# Reshaping a minibinder for an XRE family regulator

The target is an XRE family transcriptional regulator from Spirosomataceae.

Target sequence: MKPIEQIRSELRPIRSEATYREYLGIIDELVDCAENSPEEDVLELVSILVENYEAKHYPIEAPDPLEAIKIRMEEQGLRRKDMIDYFGSASRVSEVLNRKRPLTLEMIRKIHKGLGISAETLIAV

Starting binder: SDIERIRNLAKLMVYDGPVDPSAIAPGEGDGLDARLQRRLRDFAERVYRRKLSEARRRVPIRRFLDWLDEQQ

Modelled complex:
């Protein structure tokens, strides 16, 4: 591997698939670097360049919104009864989570604010 | 399926930030699903503990999703 300061000085916008693959190799070499090191700074910069290229050429689809809700519920120890304020009633919680009733815009707004799920994920229906 | 759930967990980590590793099954045994769960849980723990930036999270997850698609 080249000296880290040489890598830093040679970084440029990714304009080809070949450069993209080269920069993925740099990420692989640096992934386990020490925190707050010059290597971590370069890893951050290369990752930003690579992510920008990937967003244009290899977009990732949003997750299923109901699965996202269930995952955030598990993280926060929330049971279905705790979701009543978001969905309106106990029957509405059951119906939405079992895919028998769609998310409404009001539900999406509340879930976004309360569970921190992006609007992009919640409207991906 | 376990694979589809793993896929949605990975996608959520891309779109919505860190996922608490406790929401990912610990992955027991030698099957493919178990190995994928351990791999994703280990990464989620790194992201969560170190508060990795969006780029530092998204790039490895993209590669994980590509690899997962190749296994299908």
């Amino acid at each position: 591997m080249k000296p880290i300061e040489q890598i830093r000085s040679e970084l440029r916008p990714i304009r080809s698939e070949a450069t993209y693959r080269e920069y993925l190799g740099i990420i692989d070499e640096l992934v386990d670097c020490a925190e707050n090191s010059p290597e971590e700074d370069v890893l951050e910069l290369v990752s930003i360049l690579v992510e920008n290229y990937e967003a244009k050429h290899y977009p990732i689809e949003a997750p299923d919104p109901l699965e996202a809700i269930k995952i955030r519920m598990e993280e926060q120890g929330l049971r279905r009864k705790d979701m009543i304020d978001y969905f309106g009633s106990a029957s509405r919680v059951s119906e939405v989570l079992n895919r028998k009733r769609p998310l409404t815009l009001e539900m999406i707004r509340k879930i976004h604010k309360g569970l921190g799920i992006s609007a992009e994920t919640l409207i991906a229906v | 399926s376990d694979i589809e759930r793993i896929r949605n967990l990975a996608k959520l980590m891309v779109y919505d930030g860190p996922v608490d590793p406790s929401a990912i099954a610990p992955g027991e045994g030698d099957g493919l699903d178990a190995r994928l769960q351990r791999r994703l849980r280990d990464f989620a723990e790194r992201v969560y503990r170190r508060k990795l930036s969006e780029a530092r999270r998204r790039v490895p997850i993209r590669r994980f999703l590509d690899w997962l698609d190749e296994q299908q």

The structures are computed, as is every verdict on whether a change helps, harms or spares binding; nothing was measured.

## 1. L9→M and V14→A

Both changes fall in the binder's first helix, where L9 rests against target I71 and V14 against target I60. Predicted affinity increases, and this variant becomes the current lead. M9 and A14 keep the same partners, while binder L12 reaches target R72 and binder I61 meets target I60. The helix may settle more snugly, though neither change can be credited alone.

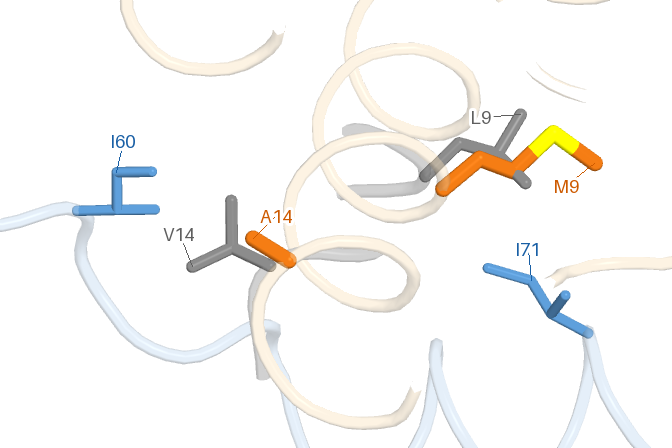
L9→M and V14→A beside target I71 and I60, with old side chains gray, new ones orange and target residues blue. Dashes in these pictures mark polar contacts in a single prediction; some don't hold up in repeat predictions, and the text doesn't count them.

## 2. D16→S and V19→L

Binder D16 ends helix 1, touching target I117 and hydrogen-bonding to R72, S118 and T121. V19, in the following loop, only grazes target R72 and E75. The pair is predicted to be advantageous and joins the current lead. S16 retains the backbone-mediated bonds to R72 and S118, and L19 lies against I71 and E75. Leucine probably adds useful reach, and serine may spare the cost of partly burying a charge.

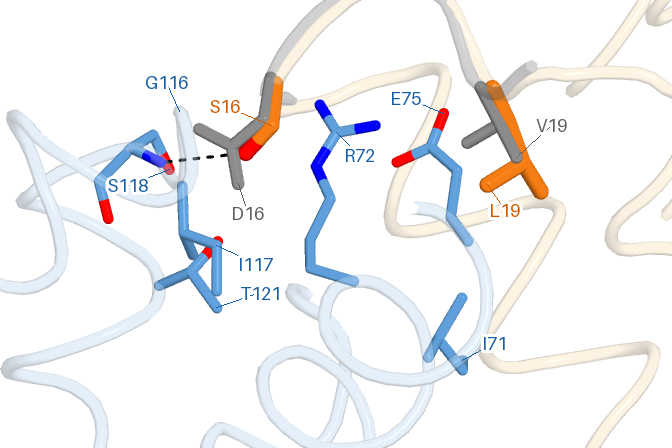
D16→S and V19→L near target I71, R72, E75, I117 and S118.

## 3. P18→D and L19→V

In the same binder loop, the P18 backbone hydrogen-bonds to target R72, and L19 covers target I71 and E75. Predicted affinity decreases, so the current lead stands. Both replacements make only glancing contact. Valine seems too short, and losing proline may loosen the loop.

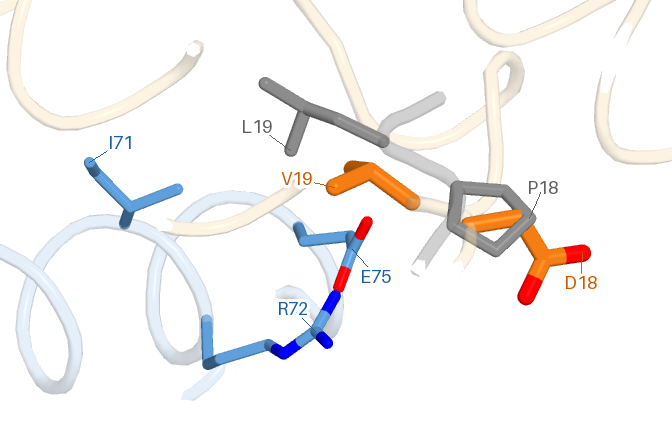
P18→D and L19→V with target I71, R72 and E75.

## 4. N8→Q and D20→N

Binder N8, in helix 1, touches target P63 and E67 and hydrogen-bonds to the D64 backbone. Loop residue D20 holds target E75 through its own backbone. The changes are predicted to be tolerated, with no gain to carry forward. Both hydrogen bonds survive, suggesting that either amide serves at position 8 and that the charge at 20 is dispensable.

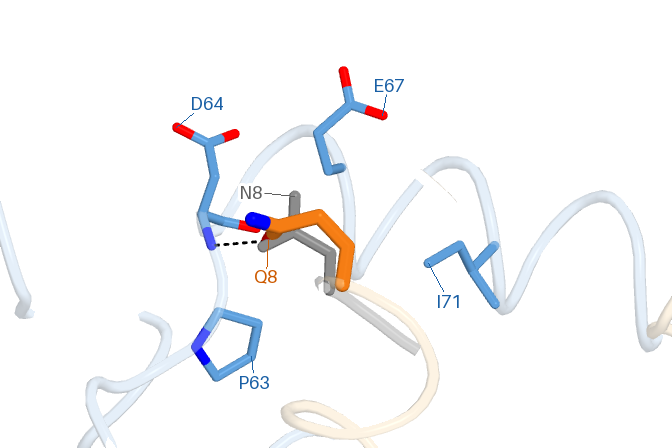
N8→Q beside target P63, D64 and E67.

## 5. K11→R and R63→K

K11 in binder helix 1 lies along target E61, A62 and P63, forming a salt bridge with E61. R63 in helix 3 bonds to target Y20 and E54. Predicted affinity holds steady, and the current lead stays. R11 reproduces the lysine's contacts, K63 turns to target D28, and binder R62 takes over Y20 and E54. This acidic surface apparently offers alternative partners to a positive charge.

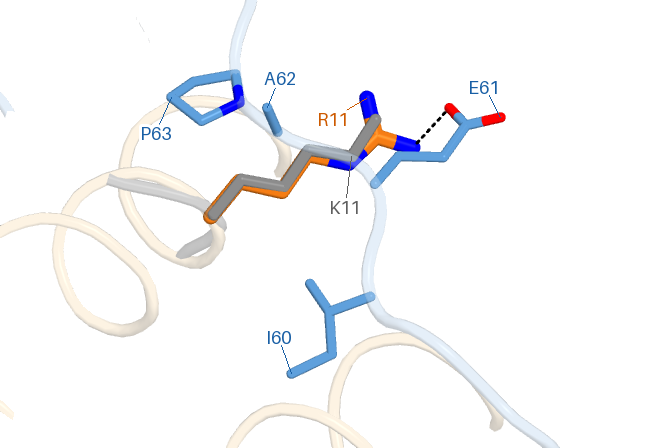
K11→R alongside target E61, A62 and P63.

## 6. A14→R and R58→G

Binder A14 touches target I60, while R58 in helix 3 lies against target E51 and pairs with its charge. This variant is predicted to be damaging and is dropped. R14 picks up the E51 salt bridge, but G58 offers almost no contact, and binder Y15 loses its bond to the target A62 backbone. Glycine may weaken helix 3, or the bulky arginine may disturb helix 1.

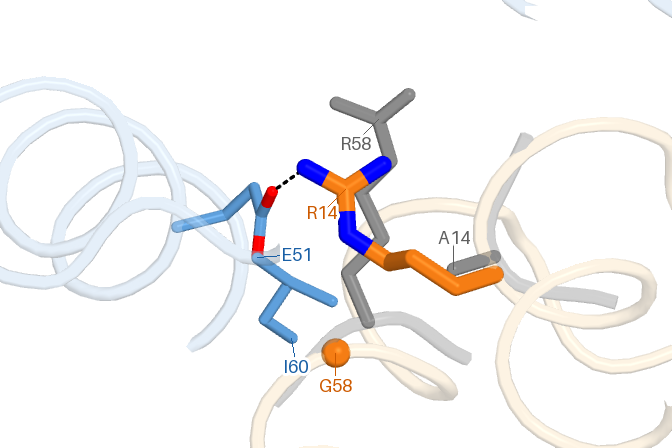
A14→R and R58→G around target E51 and I60.

## 7. L12→A and R63→K

Binder L12 nestles among target A68, I71, R72 and I117; binder R63 engages target Y20 and E54. Predicted affinity falls below that of the current lead. A12 merely brushes target P63, and K63 again finds D28. Since R63→K was tolerated in variant 5, the vacated hydrophobic site is the likelier cause.

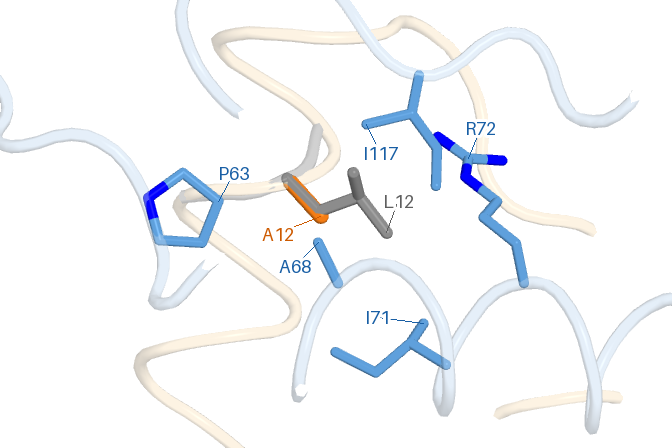
L12→A amid target A68, I71, R72 and I117.

## 8. D20→E and R56→I

Binder D20 contacts target E75. R56, in helix 3, stretches across target L43, E44 and S47 and forms a salt bridge with E40. Predicted affinity decreases sharply, and the variant is discarded. E20 behaves like the aspartate, but I56 reaches only S47, and binder R46 and R50 lose their salt bridges to target D32 and E35. Putting a short, uncharged side chain on this acidic patch probably does most of the harm.

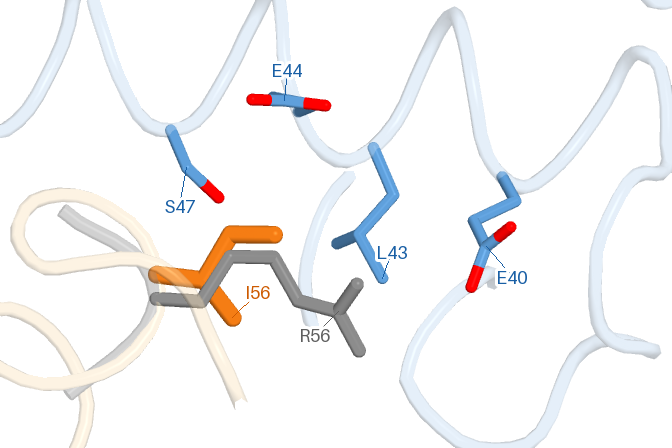
R56→I facing target E40, L43, E44 and S47.

## 9. S53→H and R63→N

S53, in the binder loop before helix 3, hydrogen-bonds to target E44, and binder R63 bonds to target Y20 and E54. The pair is predicted to be severely damaging and is not kept. Neither replacement finds a lasting partner, and contacts shift elsewhere too. Histidine may be too bulky for the serine's place, while asparagine lacks arginine's reach and charge.

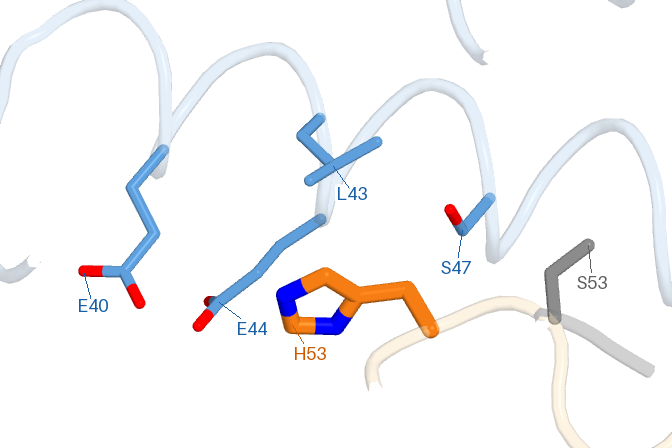
S53→H near target E40 and E44, with the old binder laid onto the new pose.

## 10. K11→W and D20→H

Binder K11 pairs with target E61, and binder D20 sits against target E75. Here predicted affinity decreases, leaving the current lead in place. H20 keeps the backbone bond. W11 trades the salt bridge for a bond to the E61 backbone and reaches target T121, while binder N8 loses target D64 and E67. The large ring may nudge helix 1 out of position, although H20 could contribute.

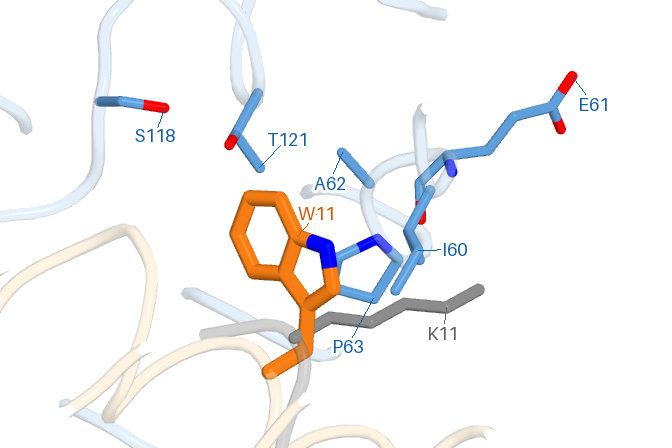
K11→W with target E61, A62, P63 and T121.

## 11. K11→D and L65→A

Binder K11 runs along target E61 to P63, and L65 in helix 3 leans on target I60. Predicted affinity drops steeply, and the variant is rejected. The complex cannot be modelled reliably, so the new contacts are unknown. A short acid near E61 and thinner hydrophobic cover over I60 are both plausible causes.

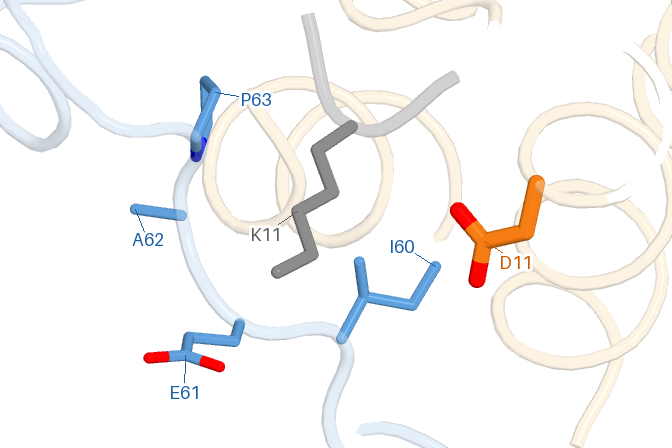
K11→D near target I60 to P63, with the variant laid onto the earlier design's pose.

## 12. R5→H and K11→E

In binder helix 1, R5 forms a salt bridge with target E74, and K11 with target E61. Predicted affinity is essentially unchanged, so the current lead remains. H5 touches target I71, and E11 still lies along E61 to P63 despite the like charge nearby. Neither salt bridge seems essential, which makes charge repulsion alone an unlikely explanation for variant 11.

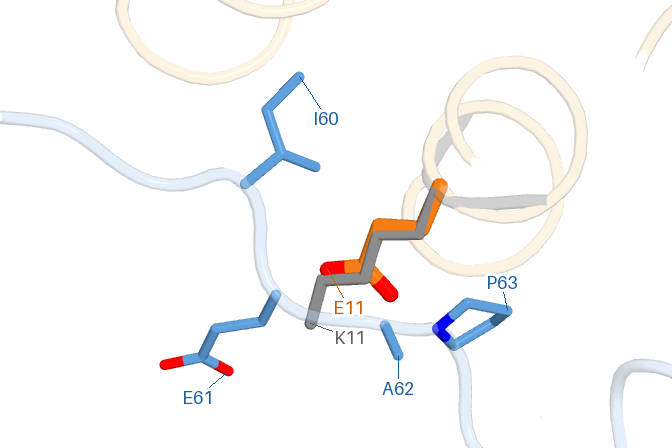
E11, from K11→E, next to target E61, A62 and P63.

## 13. K11→R and V59→T

Binder K11 contacts target E61 to P63, while V59 in helix 3 sits against target V50 and E51. The combination is predicted to be neutral and is not adopted. R11 keeps the salt bridge and adds a bond to the E61 backbone; T59 shifts to hydrogen-bond with target E54. Threonine is about the size of valine, and its polar contact may offset the lost packing.

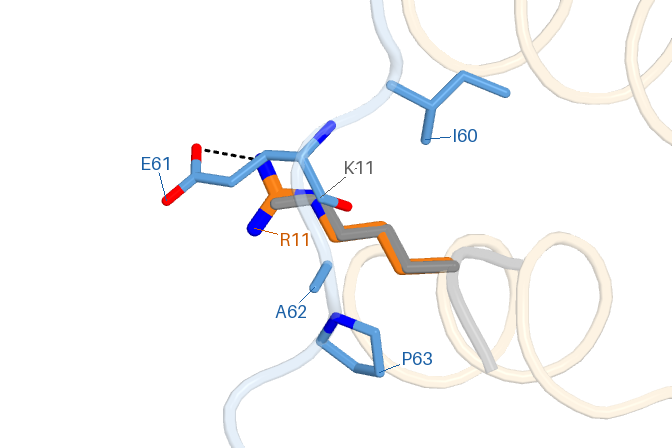
K11→R against target I60, E61, A62 and P63.

## 14. R62→Q and R63→Q

In binder helix 3, R62 touches target E54, Y58 and I60 and bonds to the backbone of Y58 and P59. Its neighbour R63 holds target Y20 and E54. Predicted affinity decreases greatly, and both arginines stay. Q62 retains only I60, and Q63 has no persistent partner. Neutral amides apparently cannot sustain this network on an acidic surface.

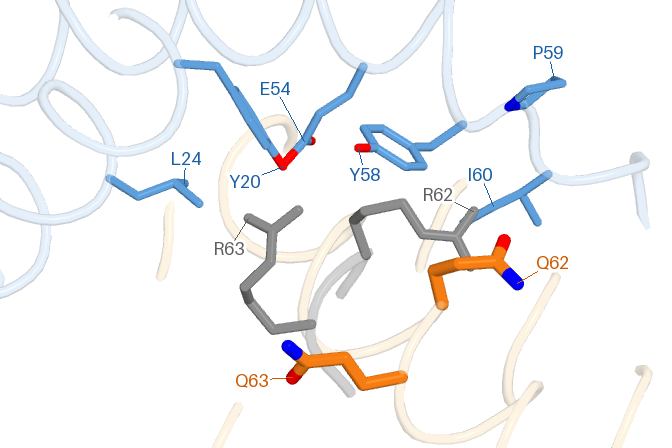
R62→Q and R63→Q near target Y20, E54, Y58, P59 and I60.

## 15. S16→D and G27→P

Binder S16 touches target I117 and makes backbone-mediated bonds with R72 and S118. Binder G27 lies in a loop with no regular target contact. These changes are predicted to be damaging and are set aside. D16 regains hydrogen bonds to the S118 and T121 side chains but loses R72, and P27 stays clear of the target. The result echoes variant 2 in favouring serine, though proline could also strain the loop.

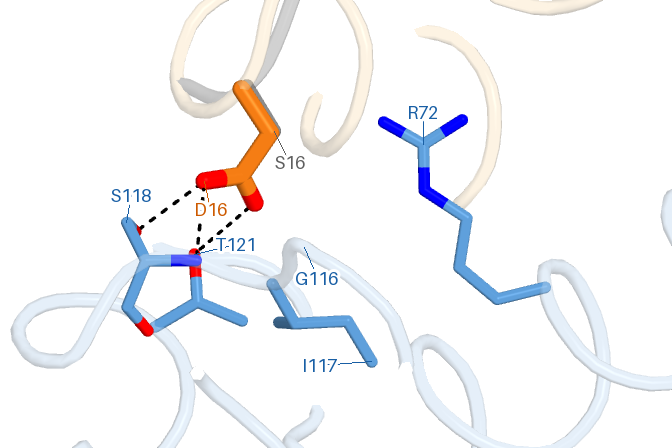
S16→D among target R72, I117, S118 and T121.

## 16. N8→Q and Y15→F

Binder N8 bonds to the target D64 backbone. Y15, also in helix 1, lies against target I60 to P63 and E120, and hydrogen-bonds to the backbone of I60 and A62. Both changes are predicted to be tolerated, without displacing the current lead. Q8 preserves its contacts, and F15 keeps the packing without the hydrogen bonds. The ring therefore seems to matter more than the hydroxyl.

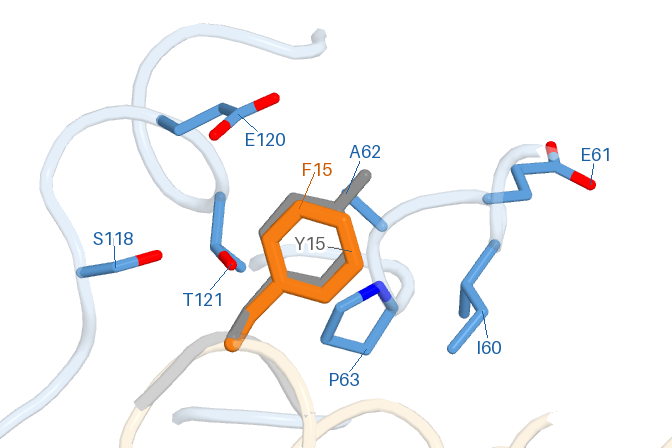
Y15→F beside target I60 to P63 and E120.

## 17. N8→H and R58→M

Binder N8 again starts from its bond to target D64, and binder R58 from its salt bridge with target E51. Predicted affinity decreases, and neither change is kept. H8 and M58 still touch those residues, but both polar interactions disappear. Contact alone seems insufficient at one or both sites.

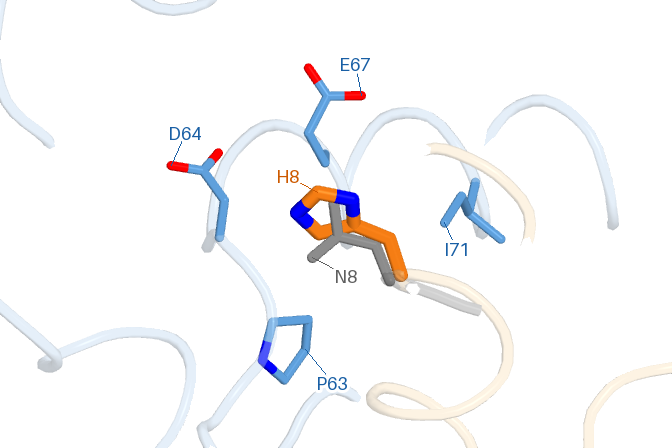
N8→H beside target P63, D64 and E67.

## 18. A55→I and V59→A

On binder helix 3, A55 fits against target S47 and I48, and V59 against target V50 and E51. The variant is predicted to be strongly damaging and is dropped. I55 keeps the same neighbours, A59 scarcely reaches the target, and binder R46 and R50 lose target D32 and E35. Extra bulk at 55, a gap at 59, or both may unseat the helix.

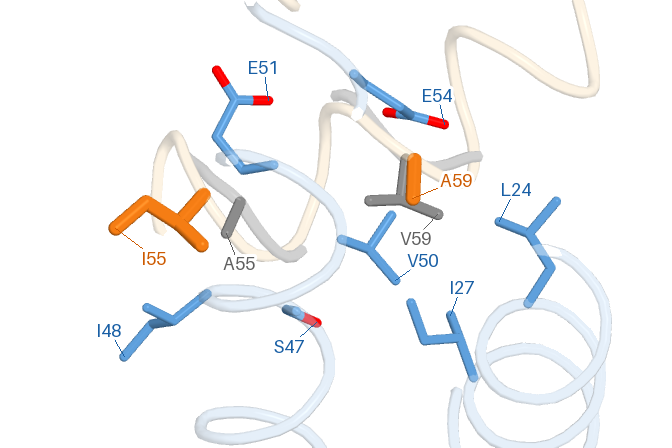
A55→I and V59→A facing target S47, I48, V50 and E51.

## The final design

The best design is variant 2, which carries L9→M, V14→A, D16→S and V19→L. Its interface is modelled with confidence, and its predicted affinity is far above that of the starting binder.

Final binder: SDIERIRNMAKLMAYSGPLDPSAIAPGEGDGLDARLQRRLRDFAERVYRRKLSEARRRVPIRRFLDWLDEQQ

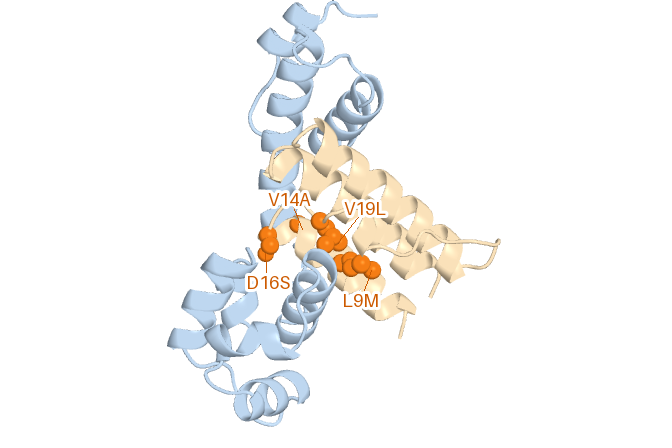
The final complex, with the target pale blue, the binder pale orange and side chains that differ from the start shown as orange spheres.

## What this target wants

Most changes came in pairs, so single-site preferences remain inferences. Around binder helix 1 and its following loop, the predictions favour hydrophobic cover of target I71 and its neighbours by M9, L12 and L19. They also favour a ring at binder position 15, small residues at 14 and 16, proline at 18 and an amide at 8. Position 11 accepts lysine, arginine or glutamate, whereas variants with tryptophan or aspartate there fare worse.

Along binder helix 3, the predictions favour long, positive side chains against the target's acids: R56 at E40, R58 at E51, and R62 and R63 near E54, with lysine acceptable at 63. Close to the target they favour a compact S53 and A55, a valine-sized residue at 59, and L65 over target I60. The main things to avoid are neutralising those arginines, trimming hydrophobic contacts to alanine, and crowding the small positions.